Side-chain changes in a minibinder against an HxlR family transcriptional regulator

The target was an HxlR family transcriptional regulator from Phyllobacteriaceae, possibly one domain of it: MKNPNLMKNQDNGTAGEDACDGEQPYLPFIEAMRPLTGKWKIEIMWALAHKTHRFGELRRALPGITQHMLAQQLRDLETDGLVKRTAHAVVPPRVEYEATEAAYGLKPVFKAFIAWSEQYGPIARRQKAWEEKTMPESWQAAPPA

The starting design was a helical minibinder of 79 residues: SELAELISKYNDLIKEVLEEAEETEDPEAKLFYLKLARVLMRIVIVLGGSGSPEDIKEMKFSLDLLRKIFNLYVAISKN

Predicted starting complex, target first:
């Protein structure tokens, strides 16, 4: 039995297109910051971390929010995976909102951010620069007793 | 005045943060609260001591953000 097969590598990876979005490599990262920047978003997550709410209950828990604003923010938070919307199959239908486990994932993020801000943030740098300019060298590096 | 009201709001938040630090039994959370209080106090001293319009604007932005971070951290830590 002869089998003069030519084995050709058909995995001719055409350069050019990656598995990611090529044009916006930071877009998923920027979207991850969205819960920290939107109006009402942190307040909504705060309320839902305490208990499940229906829309009207949540609106009453957040004085000053409009119905339109709350609906939009809930949709954004649901899209981001931070809020879960559940429509219960009862009569009349009951729709409830709750914070997801993803909110727990923000704890180490906040810890890292605060630690970085304390050590390297703009205020820390400004204080160090002020101390270097206004303190005589003979006062620098004086250890606590 | 606007600066005096702002410093008062910072002091209110610092008090709340330190109360959470005292109450928590989680060492990681306690460290977070103590560092946050230190950041807040530094803002008052450095930017509040200056009182320039640019520093007041930065104080307002930072207060809003740090209040939100604190409130959410507390809620997810007690859940």
């Amino acid at each position: 039995m002869k089998n003069p097969n030519l084995m050709k590598n058909q995995d001719n990876g055409t350069a050019g297109e990656d598995a990611c979005d090529g044009e916006q490599p930071y877009l998923p990262f920027i979207e991850a910051m969205r819960p920290l920047t939107g109006k009402w978003k942190i307040e909504i997550m705060w309320a839902l971390a305490h208990k499940t709410h229906r829309f009207g209950e949540l609106r009453r828990a957040l004085p000053g929010i409009t119905q339109h604003m709350l609906a939009q923010q809930l949709r954004d938070l649901e899209t981001d995976g931070l809020v879960k919307r559940t429509a219960h199959a009862v009569v009349p239908p009951r729709v409830e909102y709750e914070a997801t486990e993803a909110a727990y994932g923000l704890k180490p993020v906040f810890k890292a951010f605060i630690a970085w801000s304390e050590q390297y943030g703009p205020i820390a740098r400004r204080q160090k620069a002020w101390e270097e300019k206004t303190m005589p060298e003979s006062w620098q590096a004086a250890p606590p007793a | 005045s606007e600066l005096a009201e702002l410093i008062s709001k910072y002091n209110d938040l610092i008090k709340e943060v330190l109360e959470e630090a005292e109450e928590t039994e989680d060492p990681e959370a306690k460290l977070f609260y103590l560092k946050l209080a230190r950041v807040l106090m530094r803002i008052v001293i450095v930017l509040g001591g200056s009182g320039s319009p640019e520093d007041i604007k930065e104080m307002k932005f930072s207060l809003d953000l740090l209040r939100k971070i604190f409130n959410l951290y507390v809620a997810i830590s007690k859940n």

The site lay on the target's helices. It offered nonpolar and aromatic side chains, including Ile42, Trp46, Tyr104, Phe110, Phe113 and Ile123, interspersed with charged ones such as Glu43, Lys107, Lys111, Glu118 and Arg126. All structures and binding outcomes described here were computed, not measured. Each trial compared one mutation with the baseline, meaning the best design up to that point. The first baseline was the starting design, which could not be placed on the target with confidence.

In trial 1, Arg42Ser, in the binder's second helix, was predicted to make it bind the target worse. A long, positively charged side chain gave way to a short polar one. Neither design had a reliable bound structure, so no lost contact could be identified.

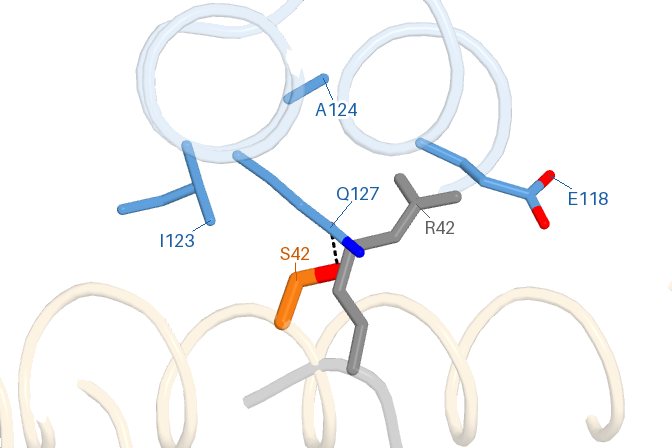
Binder mutation Arg42Ser beside target Glu118, Ile123, Ala124 and Gln127, with the old side chain in gray, the new one in orange and target residues in blue. Dashes in these pictures mark polar contacts in a single prediction; the text follows the consensus of the predictions, so the two can differ.

In trial 2, the predicted effect of Arg42Tyr on binding was unfavorable. Tyrosine offered bulk and a hydroxyl group but no charge, which suggested that size alone could not replace arginine. The binder's placement remained uncertain.

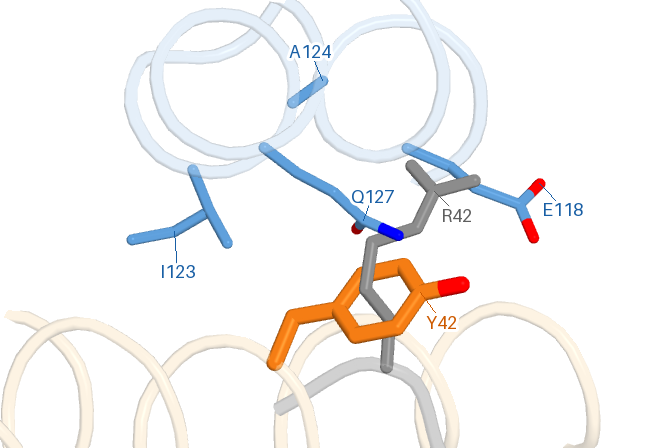
Binder mutation Arg42Tyr beside target Glu118, Ile123, Ala124 and Gln127.

Trial 3 introduced Ile76Val in the third helix, and the result was a decline in predicted binding. Valine kept isoleucine's branching next to the backbone but was one carbon smaller. Some useful nonpolar surface may have been lost, though there were no dependable contacts to confirm it.

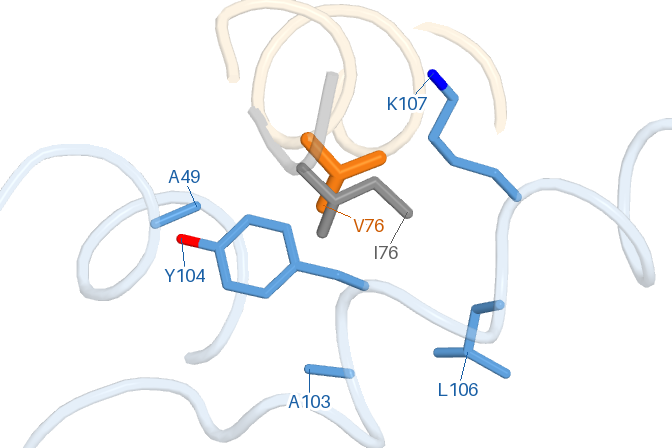
Binder mutation Ile76Val among target Ala49, Ala103, Tyr104, Leu106 and Lys107.

In trial 4, Ile43Met in the second helix made the modelled binding worse. It exchanged a branched side chain for a longer, more flexible one. Neither version settled convincingly on the target, leaving the cause unresolved.

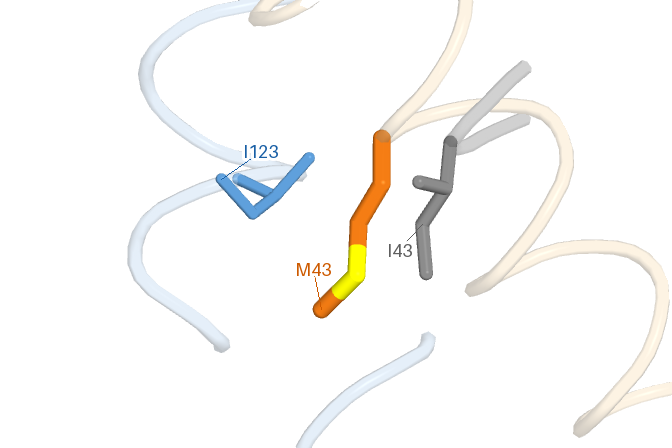
Binder mutation Ile43Met near target Ile123.

In trial 5, the computed effect of Met41Gln on binding was essentially null. The new polar side chain, also in the second helix, made no consistent contact with the target, which may explain the indifference. The starting design remained the baseline.

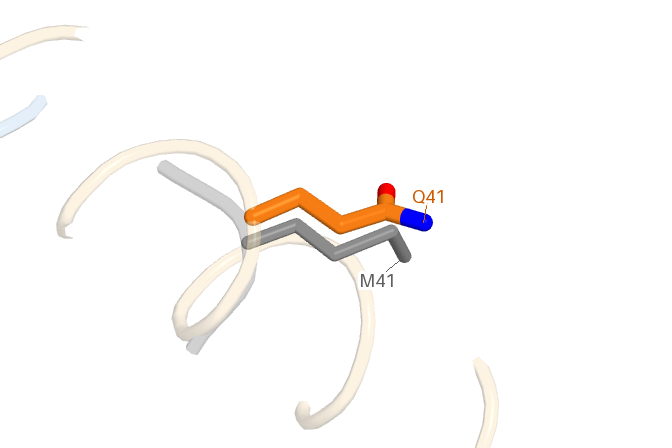
Binder mutation Met41Gln, with no target residue near enough to be drawn.

Trial 6 introduced Arg42Phe, and predicted binding declined, again without a trustworthy placement. A small polar residue and two aromatic ones had now all fallen below arginine. Its charge, or its ability to donate hydrogen bonds at long reach, was plausibly what they lacked.

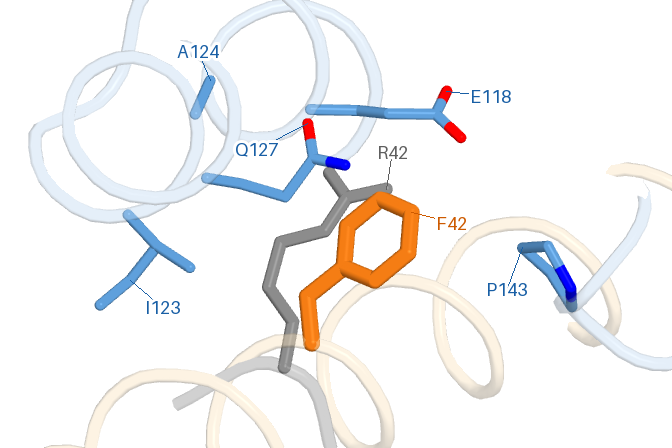
Binder mutation Arg42Phe beside target Glu118, Ile123, Ala124, Gln127 and Pro143.

In trial 7, Asn79Val was predicted to make the binder hold the target less well. It replaced a polar amide with a nonpolar branch in the loop that ended the chain. The contacts were too uncertain to supply a reason, and asparagine stayed.

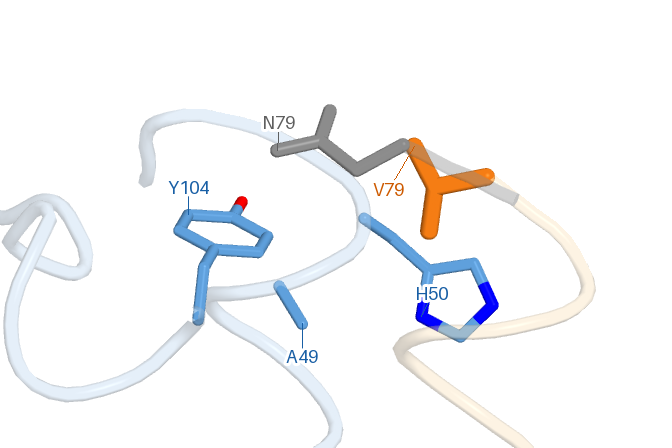
Binder mutation Asn79Val near target Ala49, His50 and Tyr104.

In trial 8, the predicted effect of Leu65Phe on binding was favorable. The baseline had lacked a clear position, but this variant took one up, with Phe65 of its third helix lying against target Ile42 and Phe113. The broad aromatic ring probably covered this nonpolar patch more fully than leucine could, helping to anchor the helix. The mutation was carried forward into a new baseline.

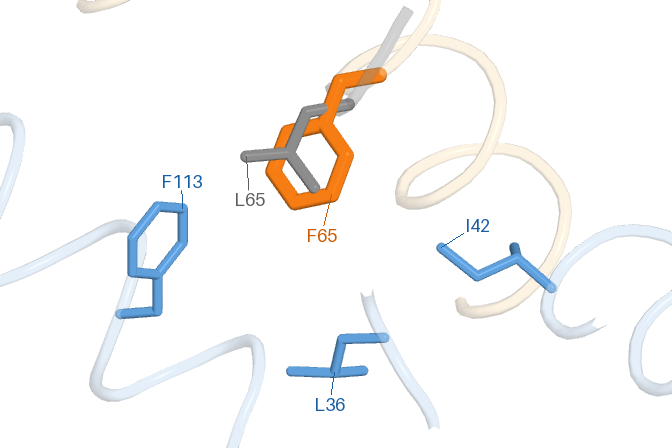
Binder mutation Leu65Phe among target Leu36, Ile42 and Phe113.

Trial 9 introduced Tyr73Arg in the third helix, and what followed was a large decline in predicted binding. Tyrosine had rested against target Lys107 and Phe110, whereas the arginine variant could no longer be placed reliably. Removing a ring from beside a phenylalanine and bringing a positive charge near a lysine could both have contributed.

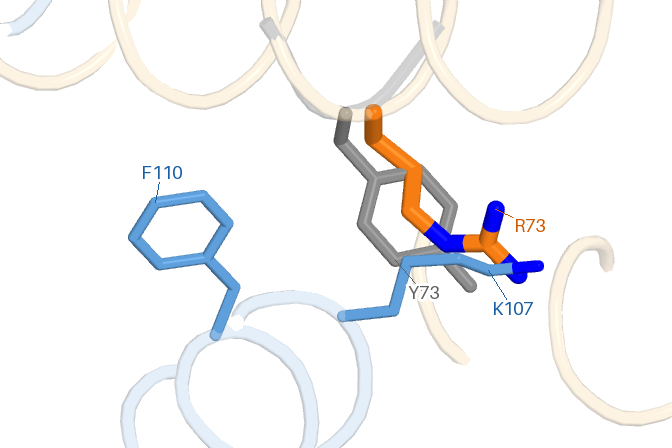
Binder mutation Tyr73Arg, laid onto the earlier design's pose, beside target Lys107 and Phe110.

In trial 10, Asp55Ile made the modelled binding far worse. Asp55, early in the third helix, had formed a salt bridge with target Arg126, and with isoleucine the binder's whole position became uncertain. A hydrocarbon side chain could not pair with arginine's charge, so the bridge had probably helped to locate this end of the helix.

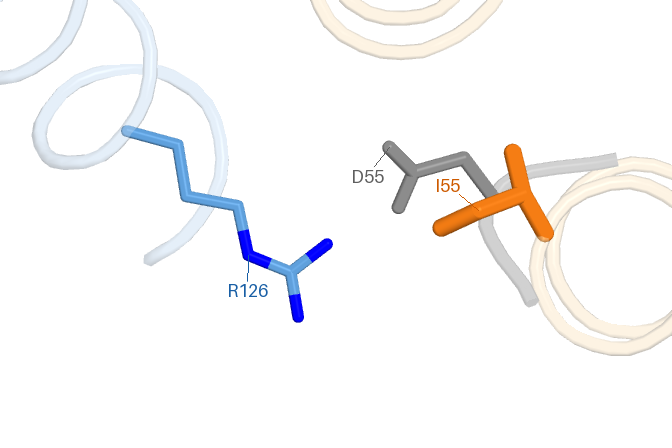
Binder mutation Asp55Ile near target Arg126.

In trial 11, the computed effect of Ile76Leu on binding was strongly favorable. Isoleucine had touched target Tyr104 and Lys107, and leucine kept both while also reaching Ala49 and Ala103. Nearby, binder Asn79 gained contact with target Ala49, although binder Asn71 lost contact with target Trp46. Because leucine and isoleucine are isomers, the gain pointed to shape: leucine branches farther from the backbone and is also generally more at ease in a helix. Leu76 joined Phe65 in the baseline.

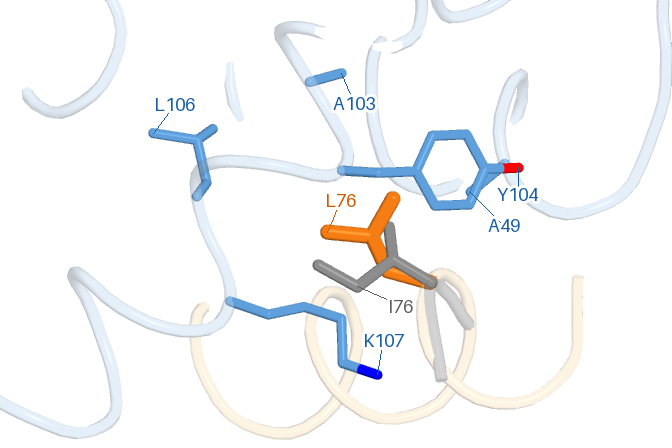
Binder mutation Ile76Leu among target Ala49, Ala103, Tyr104, Leu106 and Lys107.

Trial 12 introduced Ala29Asp in the second helix, and the result was an improvement in predicted binding. Alanine had made no lasting contact, while aspartate formed a salt bridge with target Lys107. Binder Tyr73 also gained contact with target Lys111, and Leu76 gave up its contacts with target Ala49 and Ala103. The new charge pair was the likeliest source of the gain, and Asp29 entered the baseline.

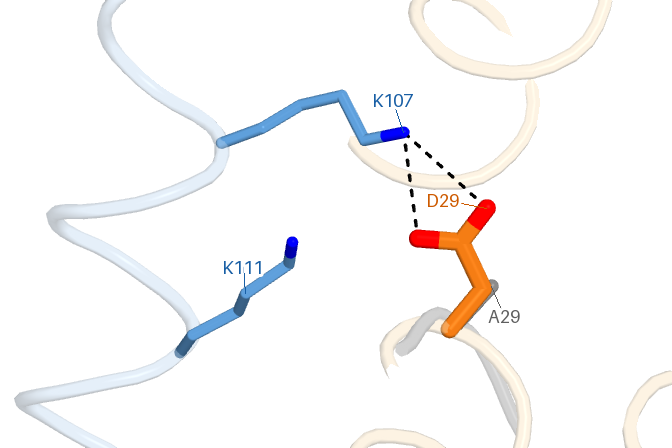
Binder mutation Ala29Asp near target Lys107 and Lys111.

In trial 13, Ser77Gln, late in the third helix, was predicted to weaken binding. Serine had formed a hydrogen bond with target Lys107, which glutamine only grazed. Binder Asn79 also lost contact with target Ala49, and a new salt bridge from binder Asp29 to target Lys111 did not compensate. The shorter side chain seemed better matched to the distance to Lys107.

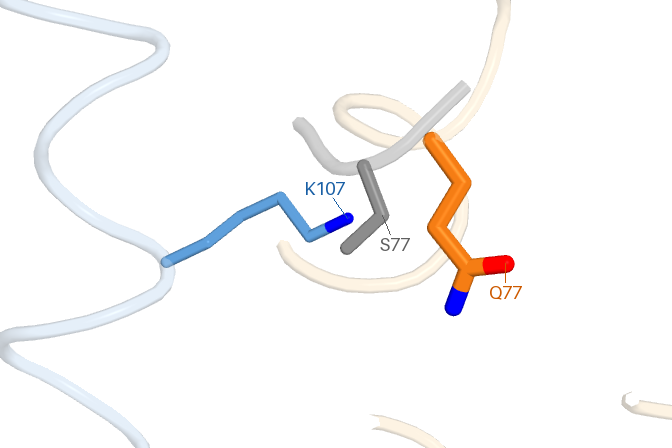
Binder mutation Ser77Gln near target Lys107.

In trial 14, the predicted effect of Leu76Val on binding was strongly unfavorable. Valine still touched target Tyr104 and Lys107, so its direct partners did not account for the drop. However, binder Asn79 lost contact with target Ala49, suggesting that the shorter side chain seated the end of the helix less well.

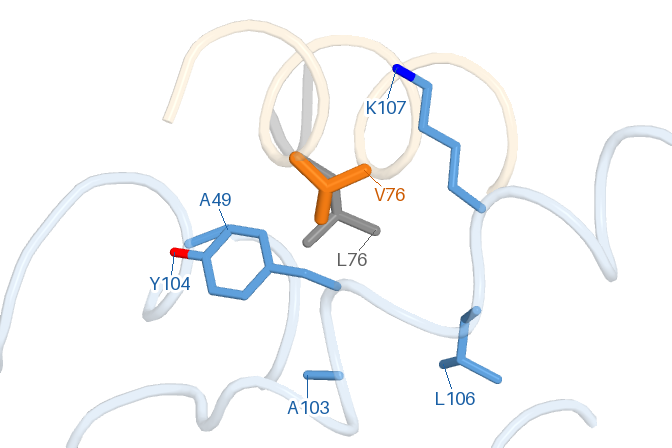
Binder mutation Leu76Val among target Ala49, Ala103, Tyr104, Leu106 and Lys107.

Trial 15 introduced Lys35Arg in the second helix, with no appreciable shift in predicted binding. Both side chains lay against target Ala115 and Glu118, and arginine added a salt bridge to the latter. That glutamate was already paired with binder Arg38 in the baseline, so a second partner may have offered little. Lysine was retained.

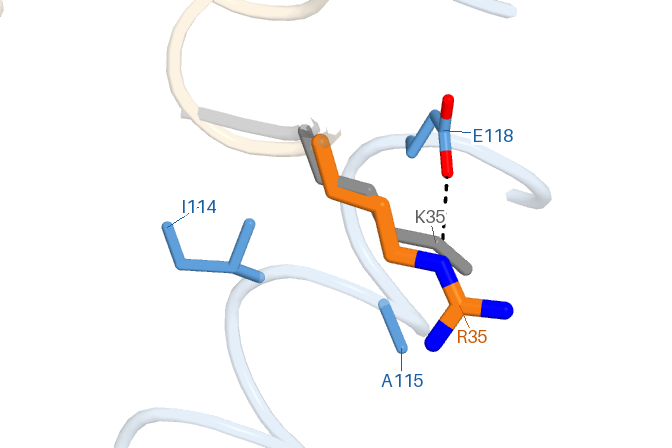
Binder mutation Lys35Arg beside target Ile114, Ala115 and Glu118.

In trial 16, Leu76Ala made the modelled binding far worse. Alanine kept contact with target Lys107 but lost Tyr104, and binder Asn79 again parted from target Ala49. Since alanine suits helices well, helix preference alone could not explain leucine's advantage. Its combination of size and shape was the more likely reason.

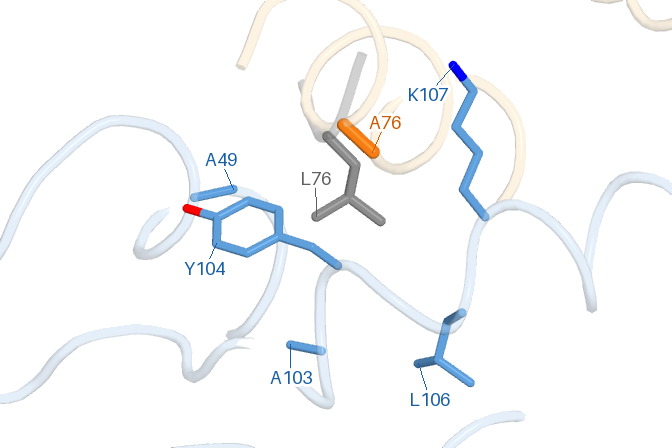
Binder mutation Leu76Ala among target Ala49, Ala103, Tyr104, Leu106 and Lys107.

The best design overall came from trial 12 and carried Ala29Asp, Leu65Phe and Ile76Leu. It ranked far above the start and had a confidently predicted interface. Its sequence was: SELAELISKYNDLIKEVLEEAEETEDPEDKLFYLKLARVLMRIVIVLGGSGSPEDIKEMKFSLDFLRKIFNLYVALSKN

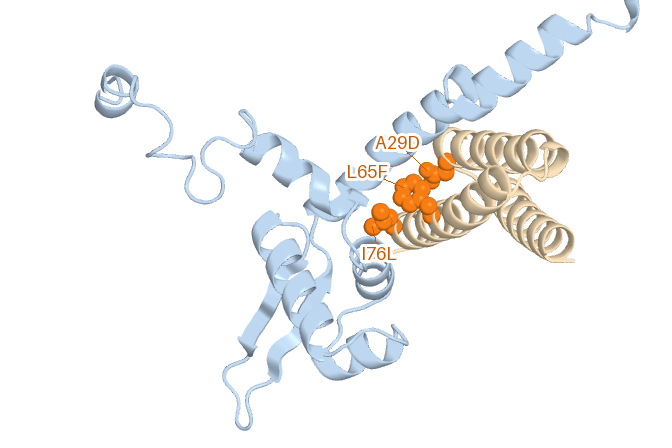
The whole final complex, with the target in pale blue, the binder in pale orange and the side chains that differ from the start as orange spheres.

The predictions favored a binder whose third helix laid large, well-fitted side chains on the target's nonpolar surface. These were phenylalanine at 65 against target Ile42 and Phe113, tyrosine at 73 against target Lys107, Phe110 and Lys111, and leucine at 76 against target Tyr104 and Lys107. Binder Phe32, Ile69 and Leu72 also gathered around target Phe110 in the final model, although none was varied.

Around this core, the predictions favored complementary polar groups: aspartates at binder positions 29 and 55 for target Lys107 and Arg126, respectively, and a short serine at 77 for target Lys107. Arginine was preferred at binder position 42, where in the final model it formed hydrogen bonds with target Gln127 and the backbone of Glu118 while lying along Ile123 and Ala124. The binder changes to avoid, by these predictions, were isoleucine, valine or alanine at 76, arginine at 73, isoleucine at 55, glutamine at 77, serine or an aromatic ring at 42, methionine at 43 and valine at 79. An added salt bridge did not by itself guarantee better predicted binding.